Researcher: The target is a universal stress protein from Legionellaceae, possibly one domain of it, and the binder is a 67-residue minibinder.

Target sequence: MTYKHIMIAVDGSNTSDLAVHEAIKLTKALKARLRIIHIVDETIFNYIDEYVDFDTLWDGYKKVGHDVLNKVSEKVKQAQIEYETTLIELKPGKGRIAEKIVAEAQAWPADLLIIGSHGRRGFSRLILGSVAENVLRISTMPVLLVRGQ

Starting binder: GPLLVDIFLPVKLPGVRERAPELAPNYRVEPRGDFAHVNVPAEEAEAVLRRYARVPDESEAALRAAQ

Here is the predicted structure of the unmutated complex.
């Protein structure tokens, strides 16, 4: 019944930053705890080039993911709310990003899931990005979408 | 213009099922599941979330009257 556990998934985009701002406002107003996740998807690395050092590329990709979370954390800590950040690694064969987001929300558990949507032009018909659409198909909790203008 | 947000509330949650007809034109396209959907200015999001998640005043009054 209460909104005491709010989770947000971020990706460093401008739309994601708007969602962070709204998540902070709601967390304060509802006196909740905020969990901030960023998912790094290992499956984006194809082993096409035999001269590519995968461990170095993966480490760099994870570092960028940590930078996304650090940047968000700097904004959030100024708000003086209870929060945590987690970098989530999505391994091959473990489903898609939307499935991982919902699983993390269910396990914590979250009372509210906040995500940014990069929806297409002509938003009058509420066209969603694939992650947001797939989250809505499987989510068991309220979802708040923040769209860019 | 103001930032708009979309709030999707599962209709099976308590309070949502009871109040969904009042609060949202429910234009859900399958296979998204059964959600009450509202599109509101961001500054109204807290009020929407509190309204759907609360036990209706009439239900609380009825419970107290039964004592």
């Amino acid at each position: 019944m209460t909104y005491k556990h709010i989770m947000i998934a971020v990706d460093g985009s401008n739309t994601s930053d708007l969602a962070v701002h709204e998540a902070i406002k709601l967390t304060k107003a509802l006196k909740a705890r905020l969990r901030i996740i960023h998912i790094v998807d290992e499956t984006i690395f194809n082993y096409i080039d035999e001269y590519v050092d995968f461990d170095t590329l993966w480490d760099g990709y994870k570092k960028v993911g940590h930078d996304v979370l650090n940047k968000v954390s700097e904004k959030v800590k100024q708000a003086q709310i209870e929060y945590e950040t987690t970098l989530i690694e999505l391994k091959p064969g473990k489903g898609r990003i939307a499935e991982k987001i919902v699983a993390e929300a269910q396990a914590w558990p979250a009372d509210l899931l906040i995500i940014g949507s990069h929806g297409r032009r002509g938003f009058s018909r509420l066209i969603l990005g694939s992650v947001a659409e797939n989250v809505l198909r499987i989510s068991t909790m309220p979802v708040l979408l923040v769209r860019g203008q | 213009g103001p930032l708009l947000v979309d709030i999707f509330l599962p209709v099976k949650l308590p309070g949502v099922r009871e109040r969904a007809p009042e609060l949202a034109p429910n234009y859900r396209v399958e296979p998204r599941g059964d959600f009450a959907h509202v599109n509101v200015p961001a500054e109204e999001a807290e009020a929407v979330l509190r309204r759907y998640a609360r036990v209706p005043d009439e239900s609380e009054a009825a419970l107290r009257a039964a004592q």

What is the site like?

Modeller: It is largely hydrophobic, taking in the target's V143 to R147 strand, the loop before it, helical residues such as E22, L26 and L136, and the N-terminus. Every structure and every verdict on binding here comes from prediction, not measurement.

Researcher: Comparing each candidate with the best design so far, what does the binder substitution I7A do?

Modeller: The modelled interface deteriorates sharply. In the binder's first strand, I7 rests against target L144, which alanine hardly reaches, and binder L9 and L13 also lose target P142. The larger hydrophobic side chain probably helps seat the strand.

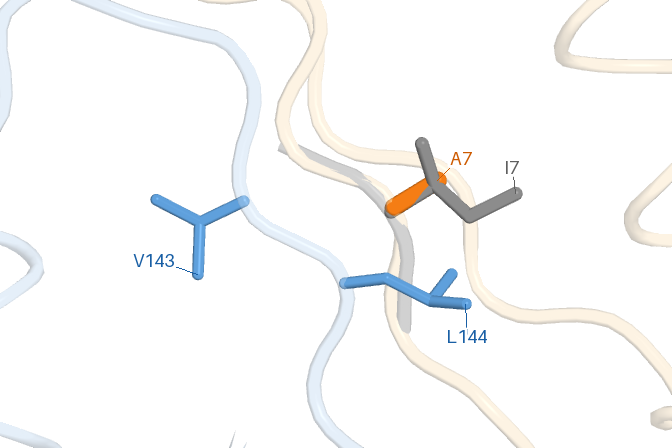
I7A beside target V143 and L144, with the old side chain gray, the new one orange and target residues blue. Each close-up shows one of several predicted models, with close polar atoms joined by dashes; the text counts only contacts that most of the models share.

Researcher: And F8W, next door?

Modeller: The prediction holds level. Tryptophan keeps phenylalanine's contacts with target L136 and L145 and its backbone hydrogen bond to V143, so either aromatic ring seems to fit.

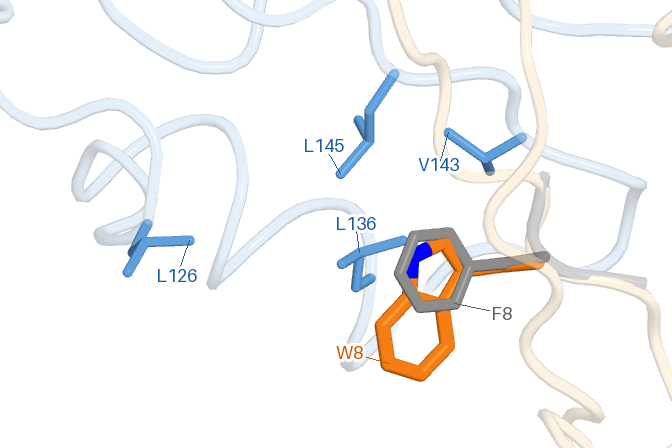
F8W with target L126, L136, V143 and L145.

Researcher: What about L13M with A42G?

Modeller: The modelled interface is much the same. Methionine in the binder's loop meets target P142 as leucine did, while glycine in the second helix gives up most of alanine's contact with target E22.

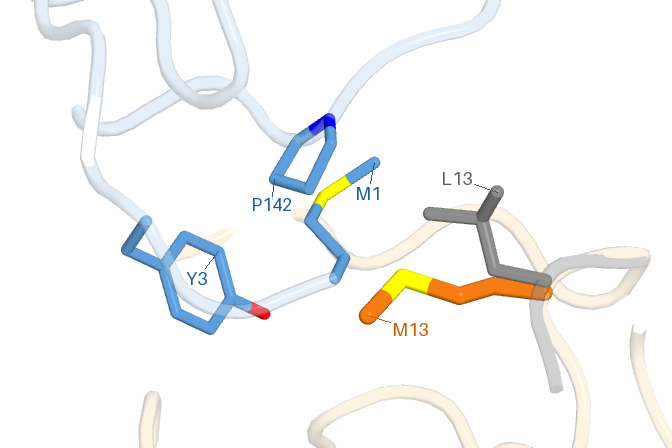
L13M with target M1, Y3 and P142.

Researcher: G1Y together with F35T?

Modeller: There is little predicted change. The binder's first residue goes from grazing target Q149 to having no stable partner, and threonine in the third strand drops phenylalanine's contact with target S139, which appears dispensable here.

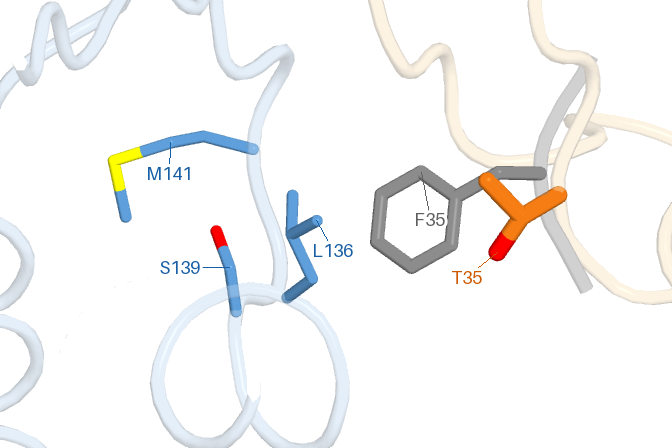
F35T with target L136, S139 and M141.

Researcher: How do P2Y and V5Y fare?

Modeller: With both, the modelled interface deteriorates greatly. Binder position 2 only brushes target Q149 either way. Tyrosine at first-strand position 5 keeps valine's contact with target L144, adds V146 and hydrogen-bonds to E22. Those gains don't explain the decline, and neither substitution can be blamed alone.

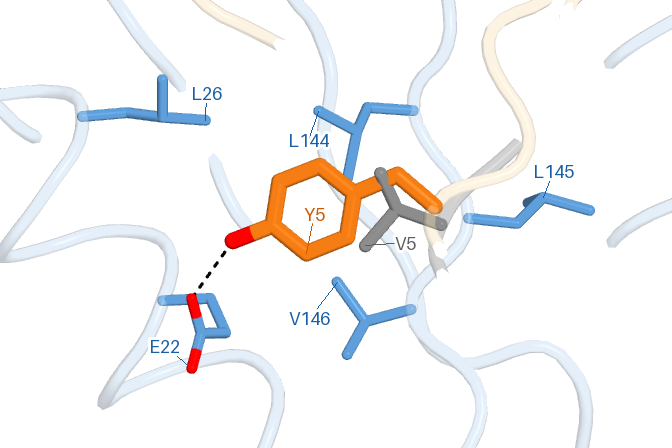
V5Y with target E22, L26, L144, L145 and V146.

Researcher: And F8V with R54M?

Modeller: This candidate's modelled interface deteriorates. Valine keeps target L136 and the backbone bond to V143 but falls short of L145, while methionine in the second helix loses arginine's contact with target M1. Either loss could matter.

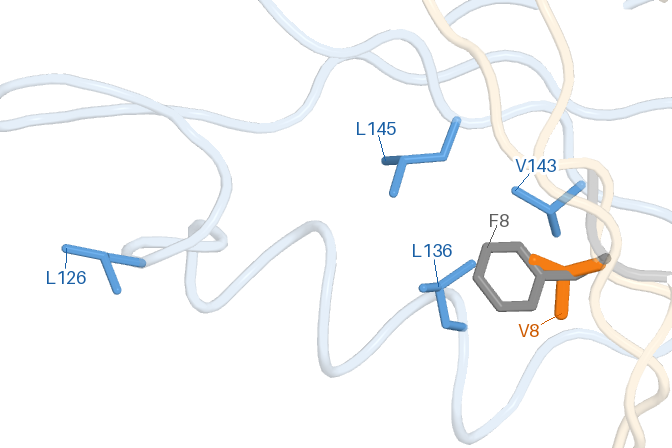
F8V with target L126, L136, V143 and L145.

Researcher: What happens with L49G?

Modeller: A large deterioration is predicted. From the second helix, leucine nestles among target Y3, L26 and L112, with a backbone hydrogen bond to Y3. Glycine merely skims target M1 and Y3. It may both uncover that hydrophobic patch and loosen the helix.

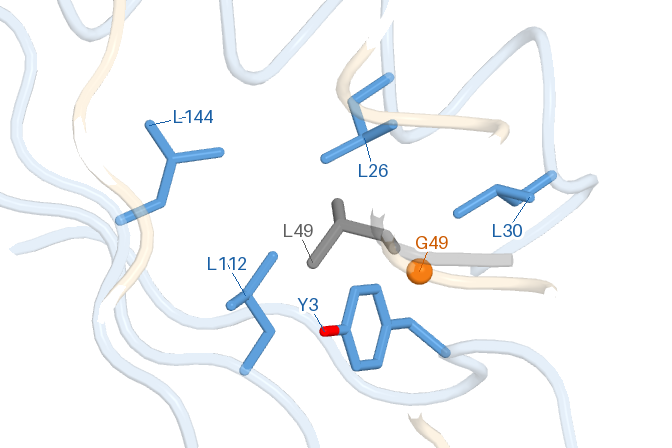
L49G with target Y3, L26, L30, L112 and L144.

Researcher: P10L, in the first strand?

Modeller: The modelled interface deteriorates. Leucine retains proline's contacts with target M141 and P142 and adds T140, but binder L9 loses P142. Proline's rigidity may hold this stretch against the target loop.

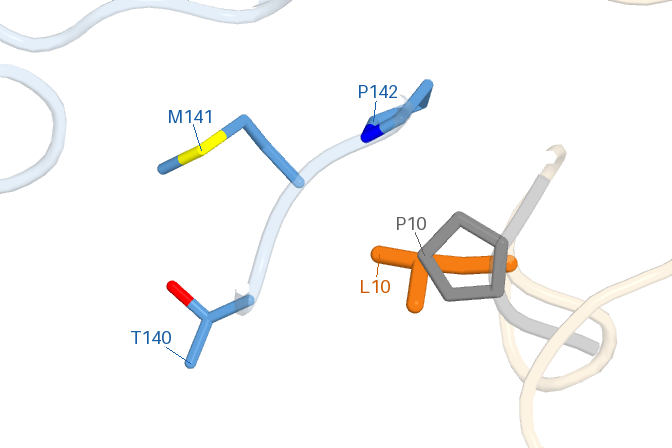
P10L with target T140, M141 and P142.

Researcher: P31D, in the second strand?

Modeller: The modelled interface improves, making this the best design so far, and D31 carries forward. Proline touched target R137, whereas aspartate has no lasting partner. Target P142 also trades binder L13 for Y52, but that happens in candidates without any gain, so the contacts leave the result unexplained.

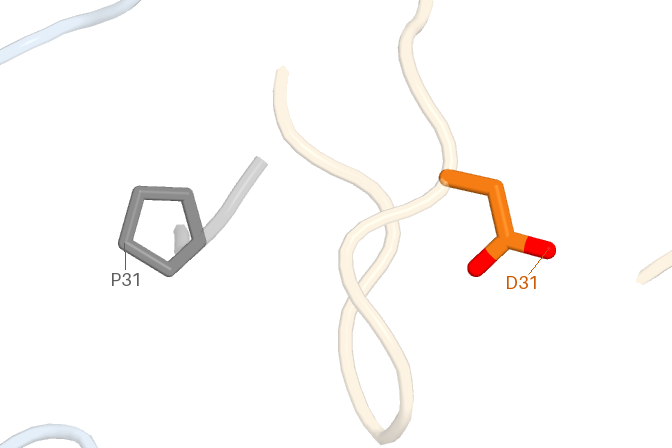
P31D, with the old binder laid onto the new pose and no target residue close enough to draw.

Researcher: What do V5W and L49K do on that background?

Modeller: The modelled interface deteriorates severely, and the binder cannot be placed reliably. Valine lay against target L144, and leucine against Y3, L26 and L112. Crowding by tryptophan or lysine's charge in a hydrophobic patch might be responsible.

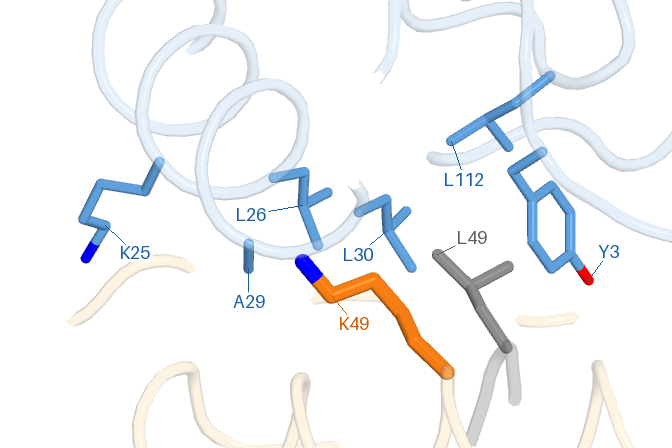
L49K laid onto the earlier design's pose, with target Y3, K25, L26, A29, L30 and L112.

Researcher: And R32Y with P56V?

Modeller: Here the modelled interface improves greatly, and both join D31 in the best design so far. In the second strand, arginine only grazed target L126, L128 and L136, while tyrosine settles onto L136. In the second helix, valine reaches target M1 where proline had no stable contact, and binder D57 now touches M1 and hydrogen-bonds to its backbone. Better hydrophobic coverage is a plausible reason, though the credit can't be divided.

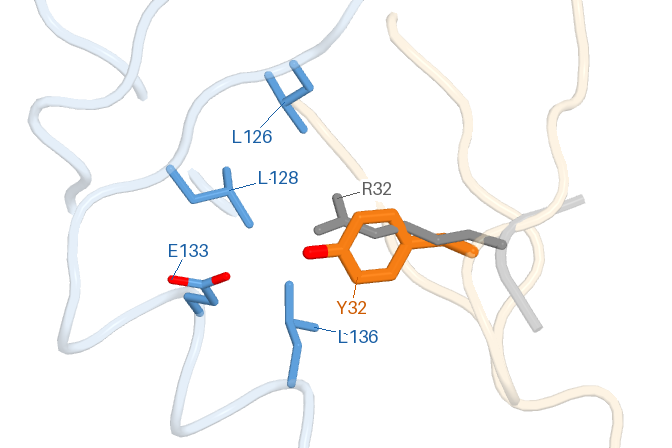
R32Y with target L126, L128, E133 and L136.

Researcher: How about A42H?

Modeller: It leaves the modelled interface about level. Alanine simply touched target E22. Histidine adds hydrogen bonds to target E22 and K25, while binder L3 loses E22. Such bonds may gain little because they compete with water.

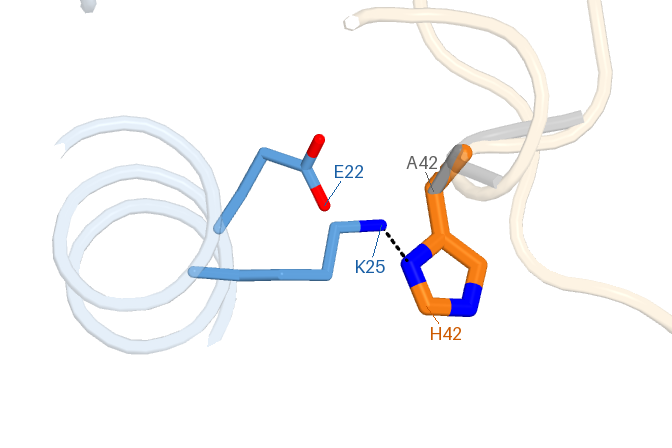
A42H with target E22 and K25.

Researcher: R50Y, further along that helix?

Modeller: Deterioration is predicted. Tyrosine still meets target L30 but lacks arginine's hydrogen bond to the backbone of target A29, and binder L49 slips off target L26. Arginine may help position the helix.

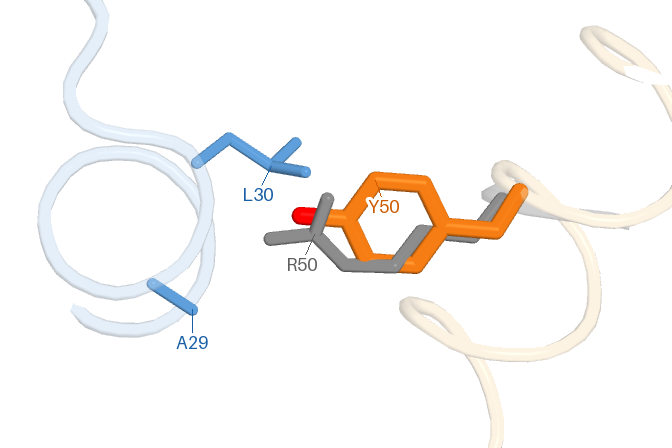
R50Y with target A29 and L30.

Researcher: What does V5P do?

Modeller: The modelled interface deteriorates steeply, and the binder adopts a different pose. Valine's packing against target L144 gives way to a faint touch on L136. Proline lacks an amide hydrogen and restricts the backbone, so it probably distorts the pairing strand.

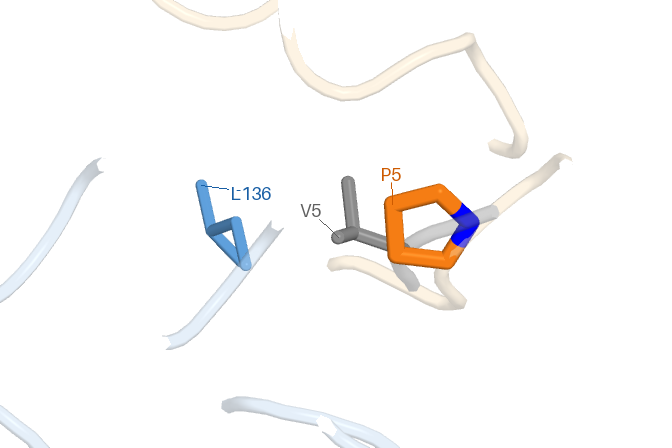
V5P with target L136, the old binder laid onto the new pose.

Researcher: And A42S?

Modeller: The prediction scarcely moves. Serine swaps alanine's contact with target E22 for a hydrogen bond to K25. Together with the glycine and histidine candidates, this suggests a tolerant position.

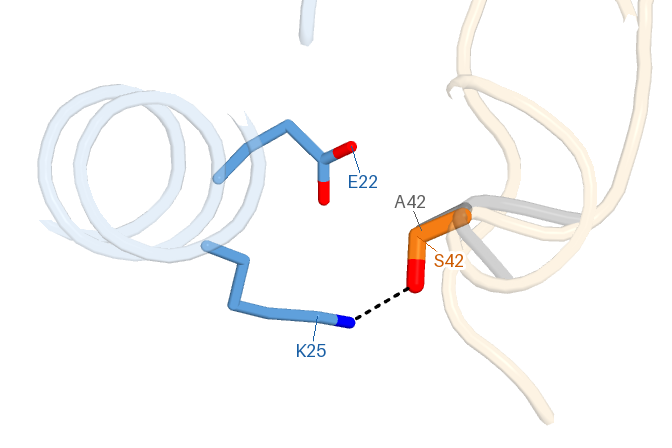
A42S with target E22 and K25.

Researcher: N39D combined with L49A?

Modeller: Overall, the modelled interface holds steady. In the third strand, aspartate forms a salt bridge with target R147, which asparagine hardly reached. Alanine keeps the contact and backbone hydrogen bond with target Y3 but loses L26 and L112. The bridge may offset that loss, or alanine may preserve the helix better than glycine did.

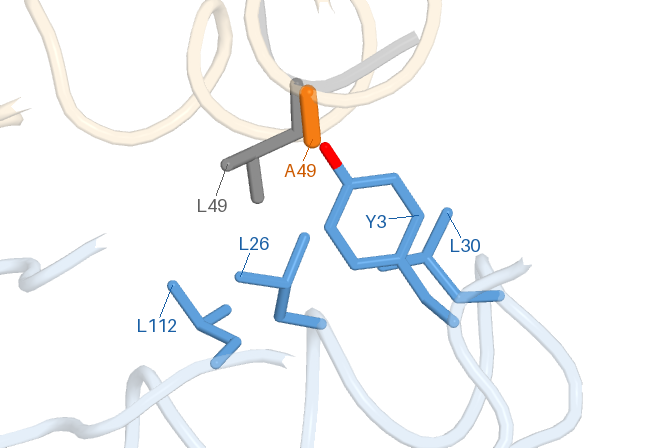
L49A with target Y3, L26, L30 and L112.

Researcher: What about D6N with E30H?

Modeller: No appreciable change is predicted. Asparagine loses the salt bridge to target R147 but keeps the first strand's backbone bond to L145, so the charge seems optional. Second-strand position 30 has no consistent target contact before or after.

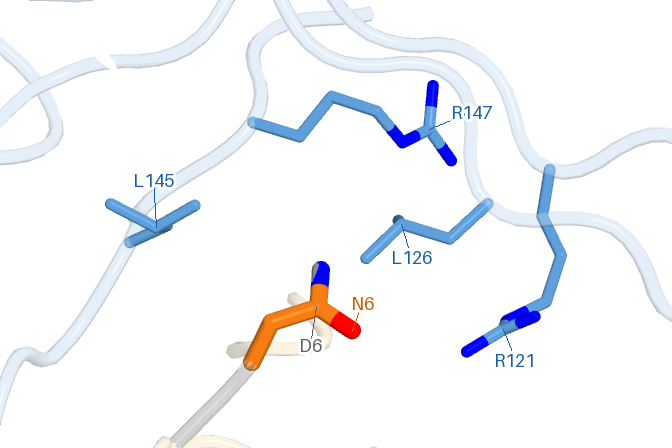
D6N with target R121, L126, L145 and R147.

Researcher: Which design is best overall?

Modeller: The one carrying P31D, R32Y and P56V, whose interface is confidently predicted and greatly improved over the start.

Its sequence: GPLLVDIFLPVKLPGVRERAPELAPNYRVEDYGDFAHVNVPAEEAEAVLRRYARVVDESEAALRAAQ

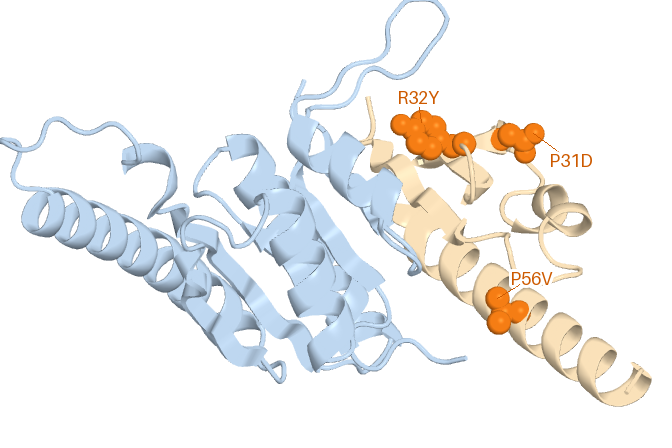
The whole final complex, with the target pale blue, the binder pale orange and side chains that differ from the start as orange spheres.

Researcher: So what does this target want from a binder?

Modeller: The predictions favor a binder strand that pairs with target V143 and L145 through the backbone at positions 8 and 6. Along it, they prefer valine at 5 and isoleucine at 7 against target L144, an aromatic ring at 8 spanning target L136 and L145, and proline at 10 beside target M141 and P142.

In the binder's second helix, leucine at 49 covers target Y3, L26 and L112, though alanine is tolerated alongside N39D, and arginine at 50 bonds to the backbone of target A29. Tyrosine at 32 and valine at 56 are favored as a pair, reaching target L136 and M1. Aspartate at 31 helps for reasons that remain unclear.

The predictions argue against proline at 5, alanine at 7, leucine at 10, glycine at 49 and tyrosine at 50. Large aromatics at 5, valine at 8 and lysine at 49 are suspect, though each appears only with another substitution. Extra hydrogen bonds from position 42 bring no predicted benefit.